# Side-chain swaps in a minibinder against a bacterial retroviral-type aspartyl protease

A phenylalanine on a β-strand, with two prolines nearby, marks the binding site on this bacterial aspartyl protease of the retroviral type. Charged residues border this nonpolar patch. The structures and the effects on binding described here come from computer prediction, so they are presumably reasonable guesses, and none has been measured.

Target sequence: MEGTATSELHMFRKVLPRPPEMGRLLVNVTVSNATDPSMTLDCEALVDTGASHLVLPAAWKPRLGKLETVRILYPETATQETVRGEICGPIRLEVEGFGPIFTEVMFINMHPTDGRYEPMLGYTPLEQIPVTVDMARHRLVEVAADLR

Starting binder, 88 residues: MSEEIEELKRRLLEEVGMSREHADRIIEIVKRYLGGELSRDDYLLILYGARRYPGETAIRFIARQLARIPSILERKPDLAELVEELER

Backbone model:
């Protein structure tokens, strides 16, 4: 009964550049350590081509076990604050409905709203699958590049 | 040689731009330790490593990652010896 209205609080709603009439696209993903499949998490991620990587809360990093740090970045948020991003990998990423890829994940220090984080699925993994956003249907669709 | 292995070799040479020497060494690892059957996960992990790291480092990384996968190491335990040799 309580779960719908309060769970809809969205910490990025006011900072997104998209017009209000464009729907938010949430997709289910499974993320695992590439060499330790027992270290797996599932989450709902916001498709956000303004982000470069799969972005997860730093608090979730231990759930994926030991990951090699590839590099540290300092991206700006939509509010123009600089945050520390730790890029780790390899991870196995499966977006529901599509085939898996191996890629990197960026961990940032996210502050949860009402106990909920909002992971983001950025353009690098989208290109790797590969998929694009179907504006008319508000979903991801596979690009046929791998067919050739 | 399987079509998957030939396609991997093509991608290593043409898309990643590896030297023939380094690509041949990766293909040798695949043939010897993966048994000529290249699963999609193994294929994707190899490409990830080859794109991420230069030449010799890619080979060491790929061998190390494959040796951490329990199903591969159980079938081919001598892969652990190769990893030790490469990391020397």
């Amino acid at each position: 009964m309580e779960g719908t209205a309060t769970s809809e609080l969205h910490m990025f709603r006011k900072v997104l550049p998209r017009p209000p009439e464009m729907g938010r696209l949430l997709v289910n993903v499974t993320v695992s350590n590439a060499t330790d499949p027992s270290m797996t998490l599932d989450c709902e991620a916001l498709v956000d081509t303004g982000a470069s990587h799969l972005v997860l809360p730093a608090a979730w990093k231990p759930r994926l076990g030991k990951l090699e740090t590839v590099r540290i970045l300092y991206p700006e948020t939509a509010t123009q604050e600089t945050v520390r991003g730790e890029i780790c990998g390899p991870i196995r990423l499966e977006v529901e409905g599509f085939g898996p890829i191996f890629t990197e994940v960026m961990f940032i220090n996210m502050h949860p709203t009402d106990g909920r984080y909002e992971p983001m699925l950025g353009y690098t993994p989208l290109e790797q699958i590969p998929v694009t956003v179907d504006m008319a249907r508000h979903r991801l669709v596979e690009v046929a590049a791998d067919l050739r | 040689m399987s079509e998957e292995i030939e396609e991997l070799k093509r991608r290593l040479l043409e898309e990643v731009g590896m030297s023939r020497e380094h690509a041949d060494r990766i293909i040798e690892i695949v043939k010897r330790y993966l048994g000529g059957e290249l699963s999609r996960d193994d294929y994707l992990l190899i490409l990830y490593g080859a794109r991420r790291y230069p030449g010799e480092t890619a080979i060491r990384f790929i061998a190390r990652q494959l040796a951490r996968i329990p199903s591969i190491l159980e079938r081919k335990p001598d892969l652990a010896e190769l990893v030790e040799e490469l990391e020397r």

The binder initially meets the target's Phe102, Pro90 and Pro100 mainly with its third helix, while its fourth helix reaches Pro90 and Thr35. Each design alters the incumbent, the best binder so far, and is compared with it. Swapped residues always belong to the binder.

## L44Y/R52V

Leu44 rests on the target's Pro100 and Phe102, and Arg52 forms a salt bridge with the target's Glu104. Set against the incumbent, L44Y/R52V is predicted to bind far more weakly. No reliable binding mode emerges. Valine cannot pair with glutamate, and tyrosine may be too bulky, but the two effects cannot be separated.

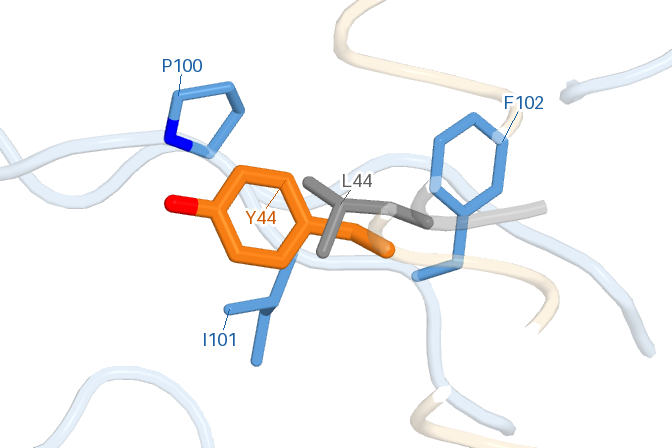
L44Y near target Pro100 and Phe102, with the old side chain gray, the new one orange and target residues blue. The close-ups each come from a single predicted structure, whose polar contacts are dashed; the discussion ignores those that don't recur across predictions.

## Y48N/Y53R

Tyr48 lies across the target's Pro90, Phe102, Thr103 and Glu104, whereas Tyr53, in a loop, has no persistent partner. Y48N/Y53R gives a large loss in predicted affinity, and the binder's placement becomes uncertain. A small, polar asparagine probably cannot cover the surface that the ring does, although Y53R may contribute.

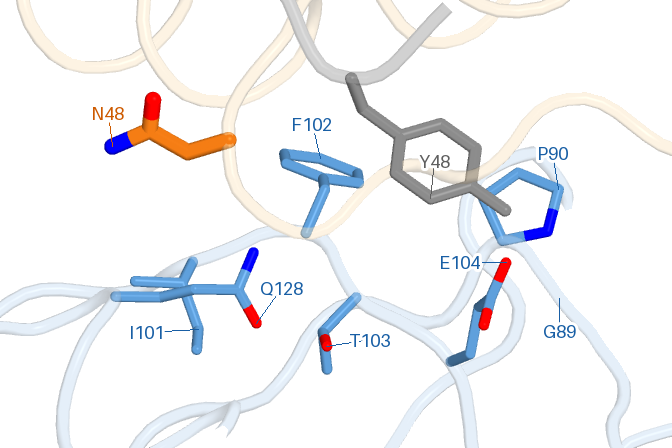
Y48N, overlaid on the earlier pose, with target Pro90, Phe102 and Glu104.

## D41F/Y48I/Q65V

Asp41 pairs with the target's Arg92 and touches Phe102. Tyr48 spans the central patch, and Gln65 grazes the target's Thr35 and Pro90. D41F/Y48I/Q65V would seem to leave predicted affinity much lower, with no dependable pose. Added hydrophobicity apparently does not make up for removing a charge pair and a flat ring.

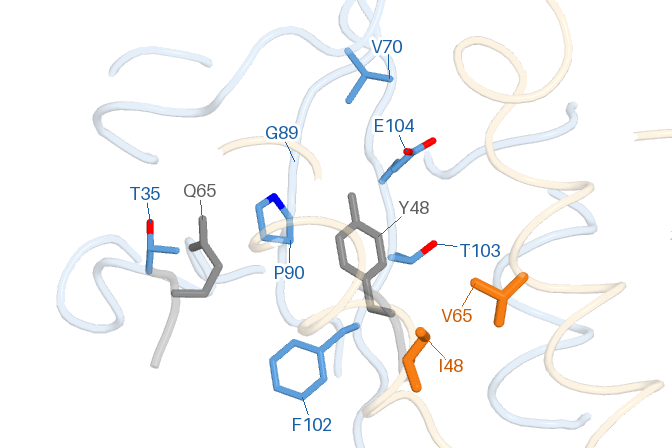
Y48I and Q65V with target Thr35, Pro90 and Phe102.

## Y48W

Consider Y48W, which replaces the tyrosine lying on the target's Pro90, Phe102, Thr103 and Glu104. Relative to the incumbent, predicted affinity is raised. Trp48 keeps all these partners and adds a hydrogen bond to the backbone of Phe102. The indole probably suits the site because it combines a broad face for packing with an NH that can donate to a backbone carbonyl. Y48W is carried forward.

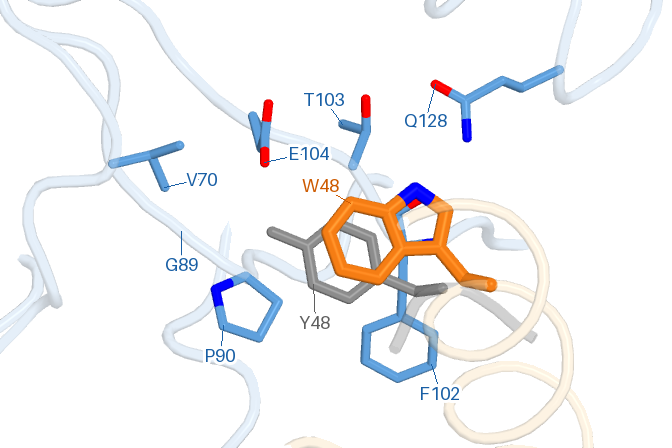
Y48W with target Pro90, Phe102, Thr103 and Glu104.

## D41A/L44Y/L45F

Asp41, Leu44 and Leu45 all touch the target's Phe102, and they also reach its Arg92, Pro100 and Pro90, respectively. When the binder is modified through D41A/L44Y/L45F, its computed affinity falls sharply. The complex has no well-defined arrangement. The salt bridge can no longer form, and the larger rings may crowd the space around Phe102.

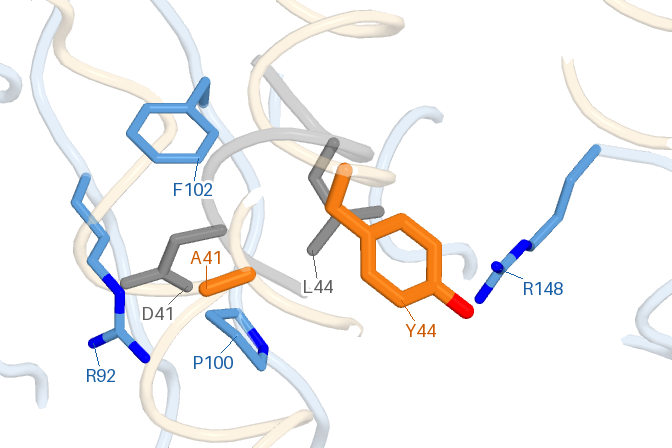
D41A and L44Y, overlaid on the earlier pose, with target Arg92, Pro100 and Phe102.

## D41A/L45F

This design leaves Leu44 alone, changing only Asp41, the partner of the target's Arg92, and Leu45, which sits on the target's Pro90 and Phe102. The modelled interaction suffers badly, again without a reliable pose. L44Y is therefore not needed for such a loss. The missing carboxylate, the added bulk at position 45 or both could be responsible.

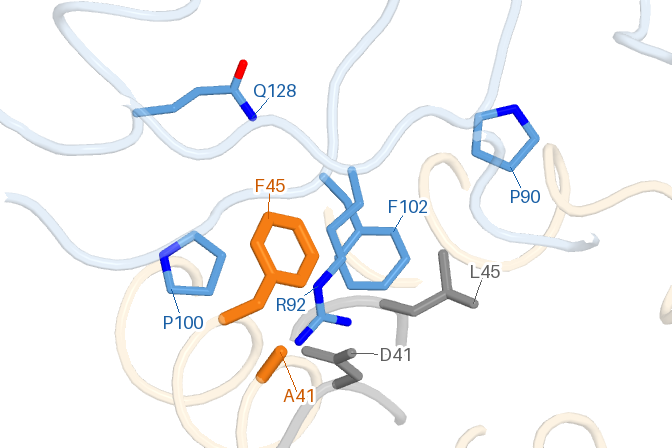
D41A and L45F with target Pro90, Arg92 and Phe102.

## R11A/V83A

Arg11 in the first helix and Val83 in the sixth make no lasting contact with the target. Against the incumbent, the predicted binding of R11A/V83A is superior. Neither alanine gains a partner, and the binder's Arg52 loses its packing against the target's Glu104, so the contacts do not explain the gain. Alanine favors helices and might help the fold. Both swaps are kept.

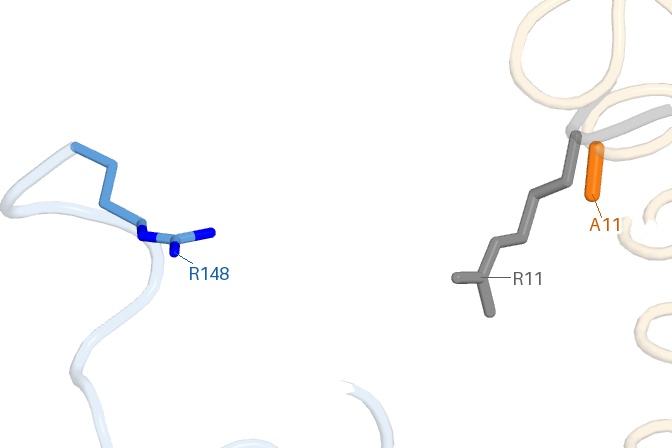
R11A with target Arg148.

## D41K/L45I/A58N

Asp41 pairs with the target's Arg92, Leu45 covers its Pro90 and Phe102, and Ala58 has no regular partner. D41K/L45I/A58N brings a large loss in expected affinity, and the binder finds no settled position. Lysine would put a positive charge beside Arg92, a plausible source of repulsion, though the other swaps may also cost something.

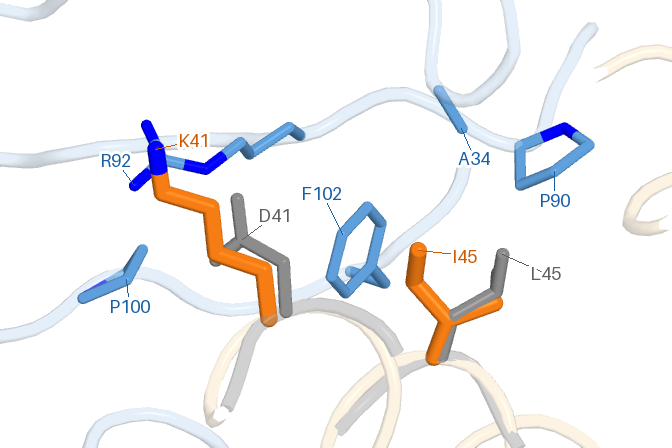
D41K and L45I, overlaid on the earlier pose, with target Pro90, Arg92 and Phe102.

## D41W/R64N/R68E

Asp41 and Arg64 form salt bridges with the target's Arg92 and Glu68, respectively, while the binder's Arg68 leans on the target's Thr35. D41W/R64N/R68E appears to leave predicted affinity far lower. No credible pose remains. The swaps remove both charge pairs and introduce an acid near the target's Glu68, so poor electrostatic matching is a likely cause.

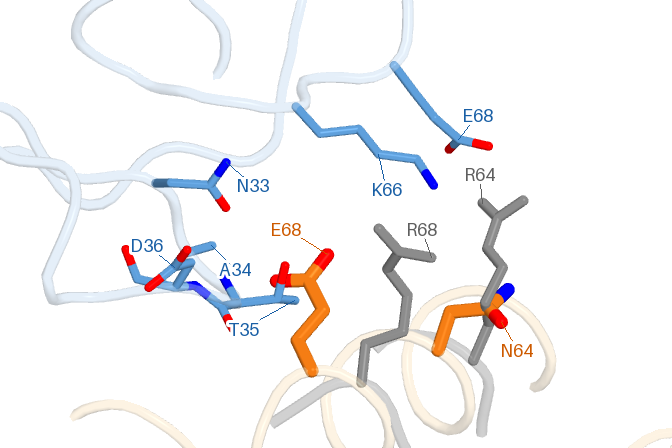
R68E and R64N, overlaid on the earlier pose, with target Thr35, Asp36 and Glu68.

## I69Y

Consider I69Y, at a loop residue that only brushes the target's Thr35. Predicted affinity is greatly lowered relative to the incumbent, and the binding mode is no longer clear. The loss of so marginal a contact does not account for this result, which shows only that tyrosine fares poorly in this particular sequence.

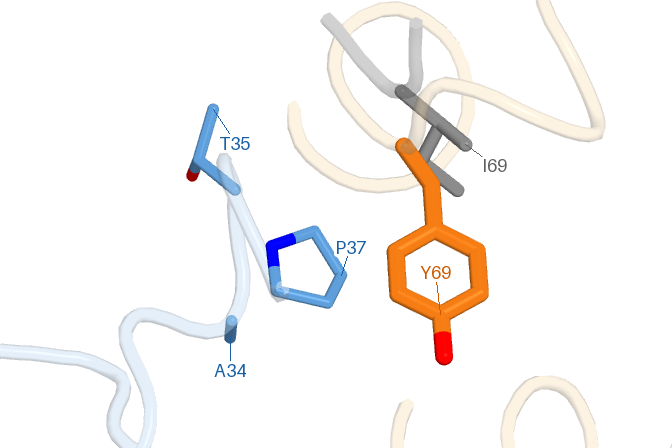
I69Y with target Ala34, Thr35 and Pro37.

## I69K/D78E

Ile69 skims the target's Thr35, and Asp78, in the sixth helix, has no consistent target contact. With I69K/D78E, computed affinity rises.

Lys69 packs against Thr35, perhaps helped by its long, flexible chain, while Glu78 still has no partner. The binder's Arg64 and Pro70 gain packing against the target's Glu68 and Asp36, respectively. Its Leu44 loses the target's Pro100, and its Arg68 loses Thr35. This suggests a small shift in seating that cannot be assigned to either swap alone. The design becomes the incumbent.

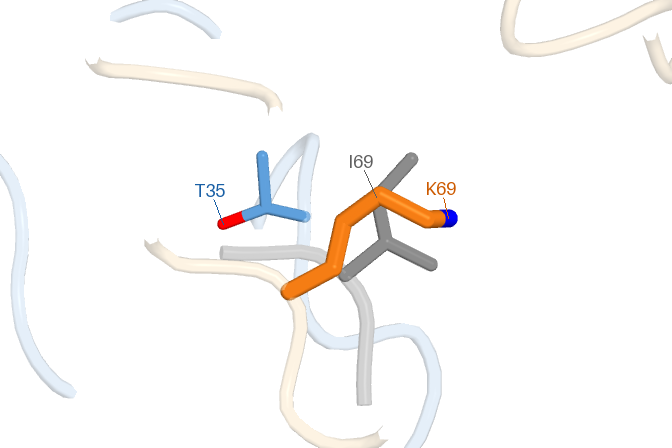
I69K with target Thr35.

## A11R/K69Y

Ala11 has no stable target contact, and Lys69 rests on the target's Thr35. The predicted interaction suffers greatly under A11R/K69Y.

Tyr69 keeps the Thr35 contact, and the restored Arg11 just grazes the target's Arg148. The binder's Arg52 regains packing on Glu104, but its Arg64 and Arg68 stop packing on the target's Glu68, and its Pro70 leaves Asp36. Repulsion between Arg11 and Arg148 is possible, although such a faint contact is weak evidence.

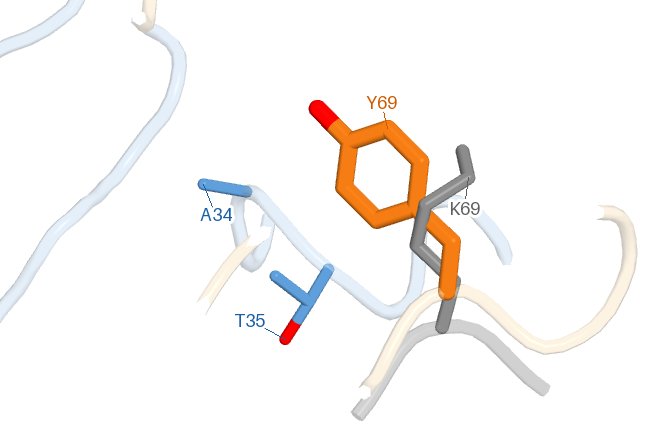
K69Y with target Ala34 and Thr35.

## D42P/A63I/K69Y

Asp42 in the third helix and Ala63 in the fourth have no sustained target contacts, while Lys69 touches the target's Thr35. Set against the incumbent, D42P/A63I/K69Y shows far superior predicted binding.

Tyr69 packs on Thr35, and Pro42 and Ile63 remain without partners. The binder's Arg40 now reaches the target's Pro100, while its Pro70 loses Asp36. Tyrosine at position 69 appears in two earlier losses, so its effect seems to depend on the rest of the sequence. Pro42 and Ile63 may adjust how the helices sit, but no design isolates either. All three swaps are carried forward.

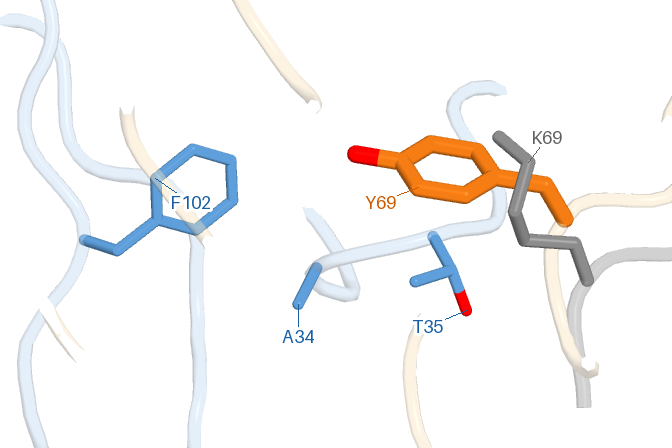
K69Y with target Ala34, Thr35 and Phe102.

## R64A

Arg64 packs against the target's Glu68 and forms a salt bridge with it. R64A produces a large loss in predicted affinity. Ala64 makes no steady contact with the target. As the only swap, it ties the loss to this position, most likely because alanine has neither the reach nor the charge to engage Glu68.

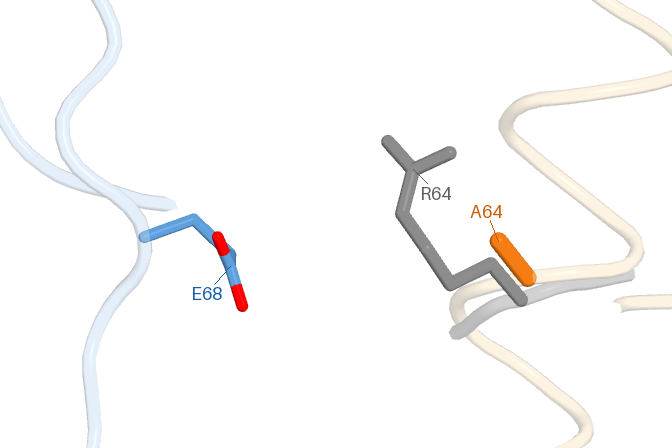
R64A with target Glu68.

## W48Y/Y69I

Trp48 covers the central patch and hydrogen-bonds to the backbone of the target's Phe102, and Tyr69 lies on the target's Thr35. Restoring the starting residues with W48Y/Y69I seems to leave computed affinity much lower.

Both positions keep their packing partners, but Tyr48 hydrogen-bonds to Glu104 instead. The binder's Arg64 and Arg68 lose packing on the target's Glu68, and Arg68 gains a hydrogen bond to the backbone of the target's Lys66. The result agrees with the earlier preference for tryptophan, although Y69I may share the cost.

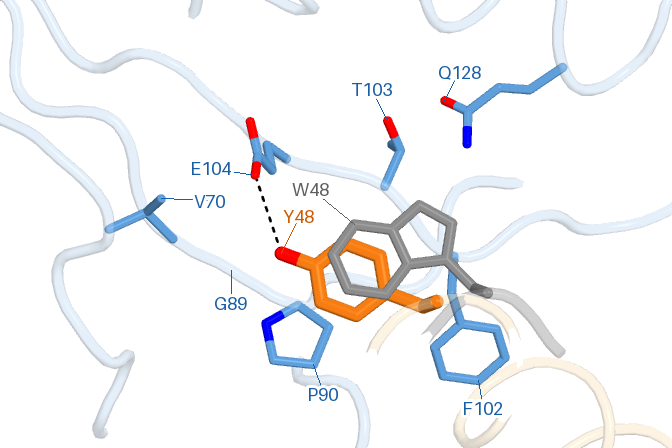
W48Y with target Pro90, Phe102, Thr103 and Glu104.

## D41E/R64H/Q65F

Consider D41E/R64H/Q65F. Asp41 and Arg64 pair with the target's Arg92 and Glu68, and Gln65 now packs on its Pro90. Expected affinity is sharply lowered, and no trustworthy pose is obtained. Glutamate keeps the charge but lengthens the side chain, histidine is short and mostly neutral, and phenylalanine adds bulk. Given the result for R64A, losing Arg64 could be enough.

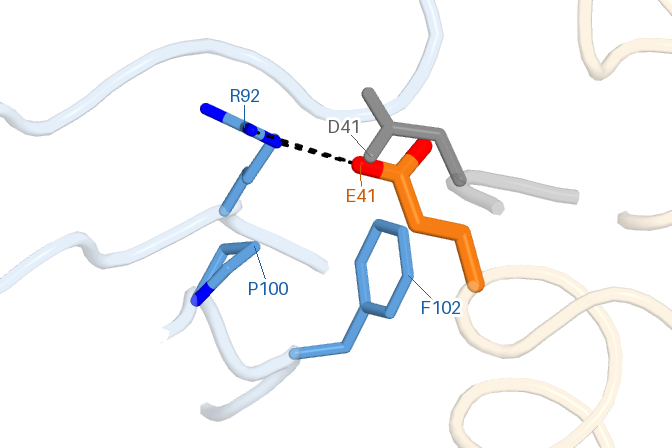
D41E with target Arg92, Pro100 and Phe102.

## L44E/F61Y

In the incumbent, Leu44 touches the target's Pro100 and Phe102, and Phe61 packs on its Pro90. Through L44E/F61Y, modelled affinity falls steeply.

Glu44 retains only Phe102, and Tyr61 merely brushes the target's Gly89 and Pro90. The binder's Arg40 loses Pro100, its Asp41 loses packing on Arg92 and Phe102, and its Arg68 gains a hydrogen bond to the target's Lys66 backbone. Placing a carboxylate and a hydroxyl against nonpolar surface probably loosens the fit.

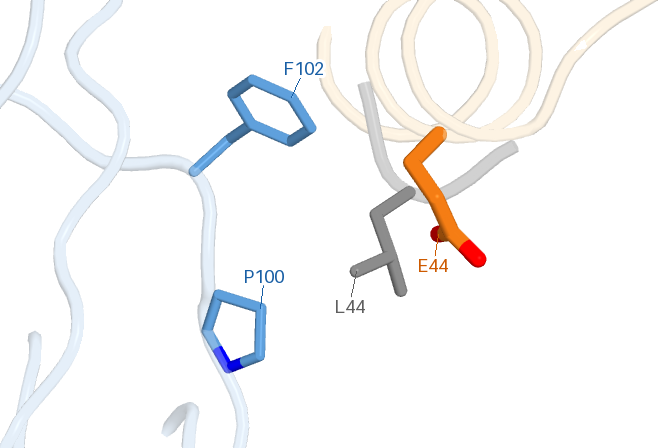
L44E with target Pro100 and Phe102.

## D41N/W48Y

Asp41 holds the salt bridge to the target's Arg92, and Trp48 holds the hydrogen bond to its Phe102 backbone. The predicted interaction suffers heavily with D41N/W48Y, and the binder cannot be placed with confidence. Asparagine has the shape of aspartate without its charge, which suggests that the charge matters, but the simultaneous removal of tryptophan clouds that inference.

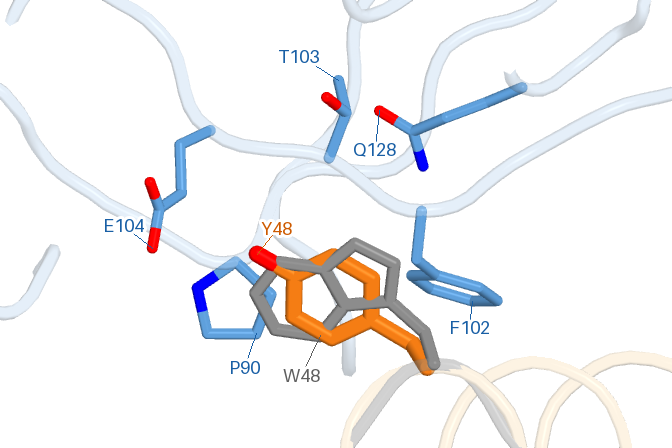
W48Y, overlaid on the earlier pose, with target Pro90, Phe102 and Glu104.

## L44V/R52L

Leu44 sits on the target's Pro100 and Phe102, and Arg52 pairs with its Glu104. Compared with the incumbent, the predicted binding of L44V/R52L is far inferior, with no consistent binding mode. Valine is shorter than leucine and less suited to a helix, while leucine cannot form a salt bridge. Either change could be responsible.

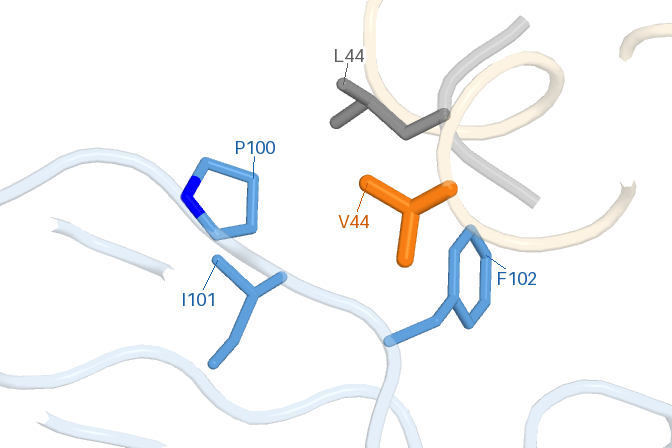
L44V with target Pro100, Ile101 and Phe102.

## The resulting binder

The best design overall is the one produced by D42P/A63I/K69Y. It differs from the start by R11A/D42P/Y48W/A63I/I69Y/D78E/V83A, is predicted to bind far better, and has a confidently modelled interface.

Final sequence: MSEEIEELKRALLEEVGMSREHADRIIEIVKRYLGGELSRDPYLLILWGARRYPGETAIRFIIRQLARYPSILERKPELAELAEELER

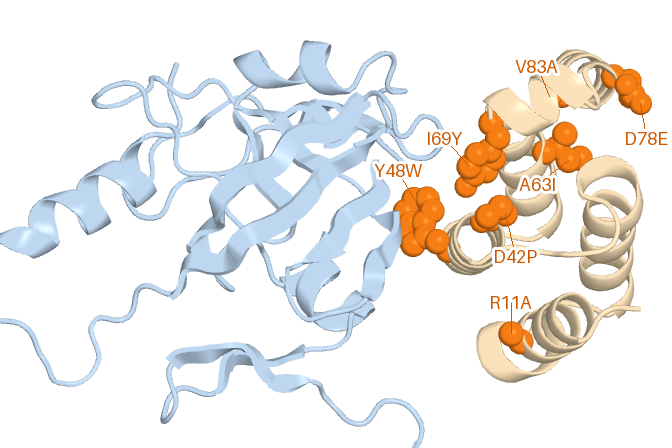
The final complex, with the target pale blue, the binder pale orange and side chains that differ from the start as orange spheres.

## What the target wants from a binder

The predictions favor nonpolar cover over the target's Phe102, Pro90 and Pro100. The best-supported choice is tryptophan at binder position 48, which packs broadly and hydrogen-bonds to the backbone. Leucines at 44 and 45 and phenylalanine at 61 complete the cover, with Arg40 and Gln65 at its edges. Designs with larger, β-branched or more polar replacements for the leucines or phenylalanine all fare worse, though always alongside other swaps.

Around this patch, the predictions favor complementary charges: binder Asp41 against target Arg92, Arg52 against Glu104, and Arg64 and Arg68 against the target's Glu68. Only Arg64 is tested alone, but every design that replaces any of these residues suffers a large predicted loss.

Near the target's Thr35, binder position 69 accepts lysine or tyrosine in some sequences, yet tyrosine accompanies large losses in others. Swaps away from the interface also accompany gains, so the binder's own fold may matter. The predictions argue against trading salt bridges for hydrophobic bulk, adding charge to the central patch, and assuming that a swap will behave alike in every sequence.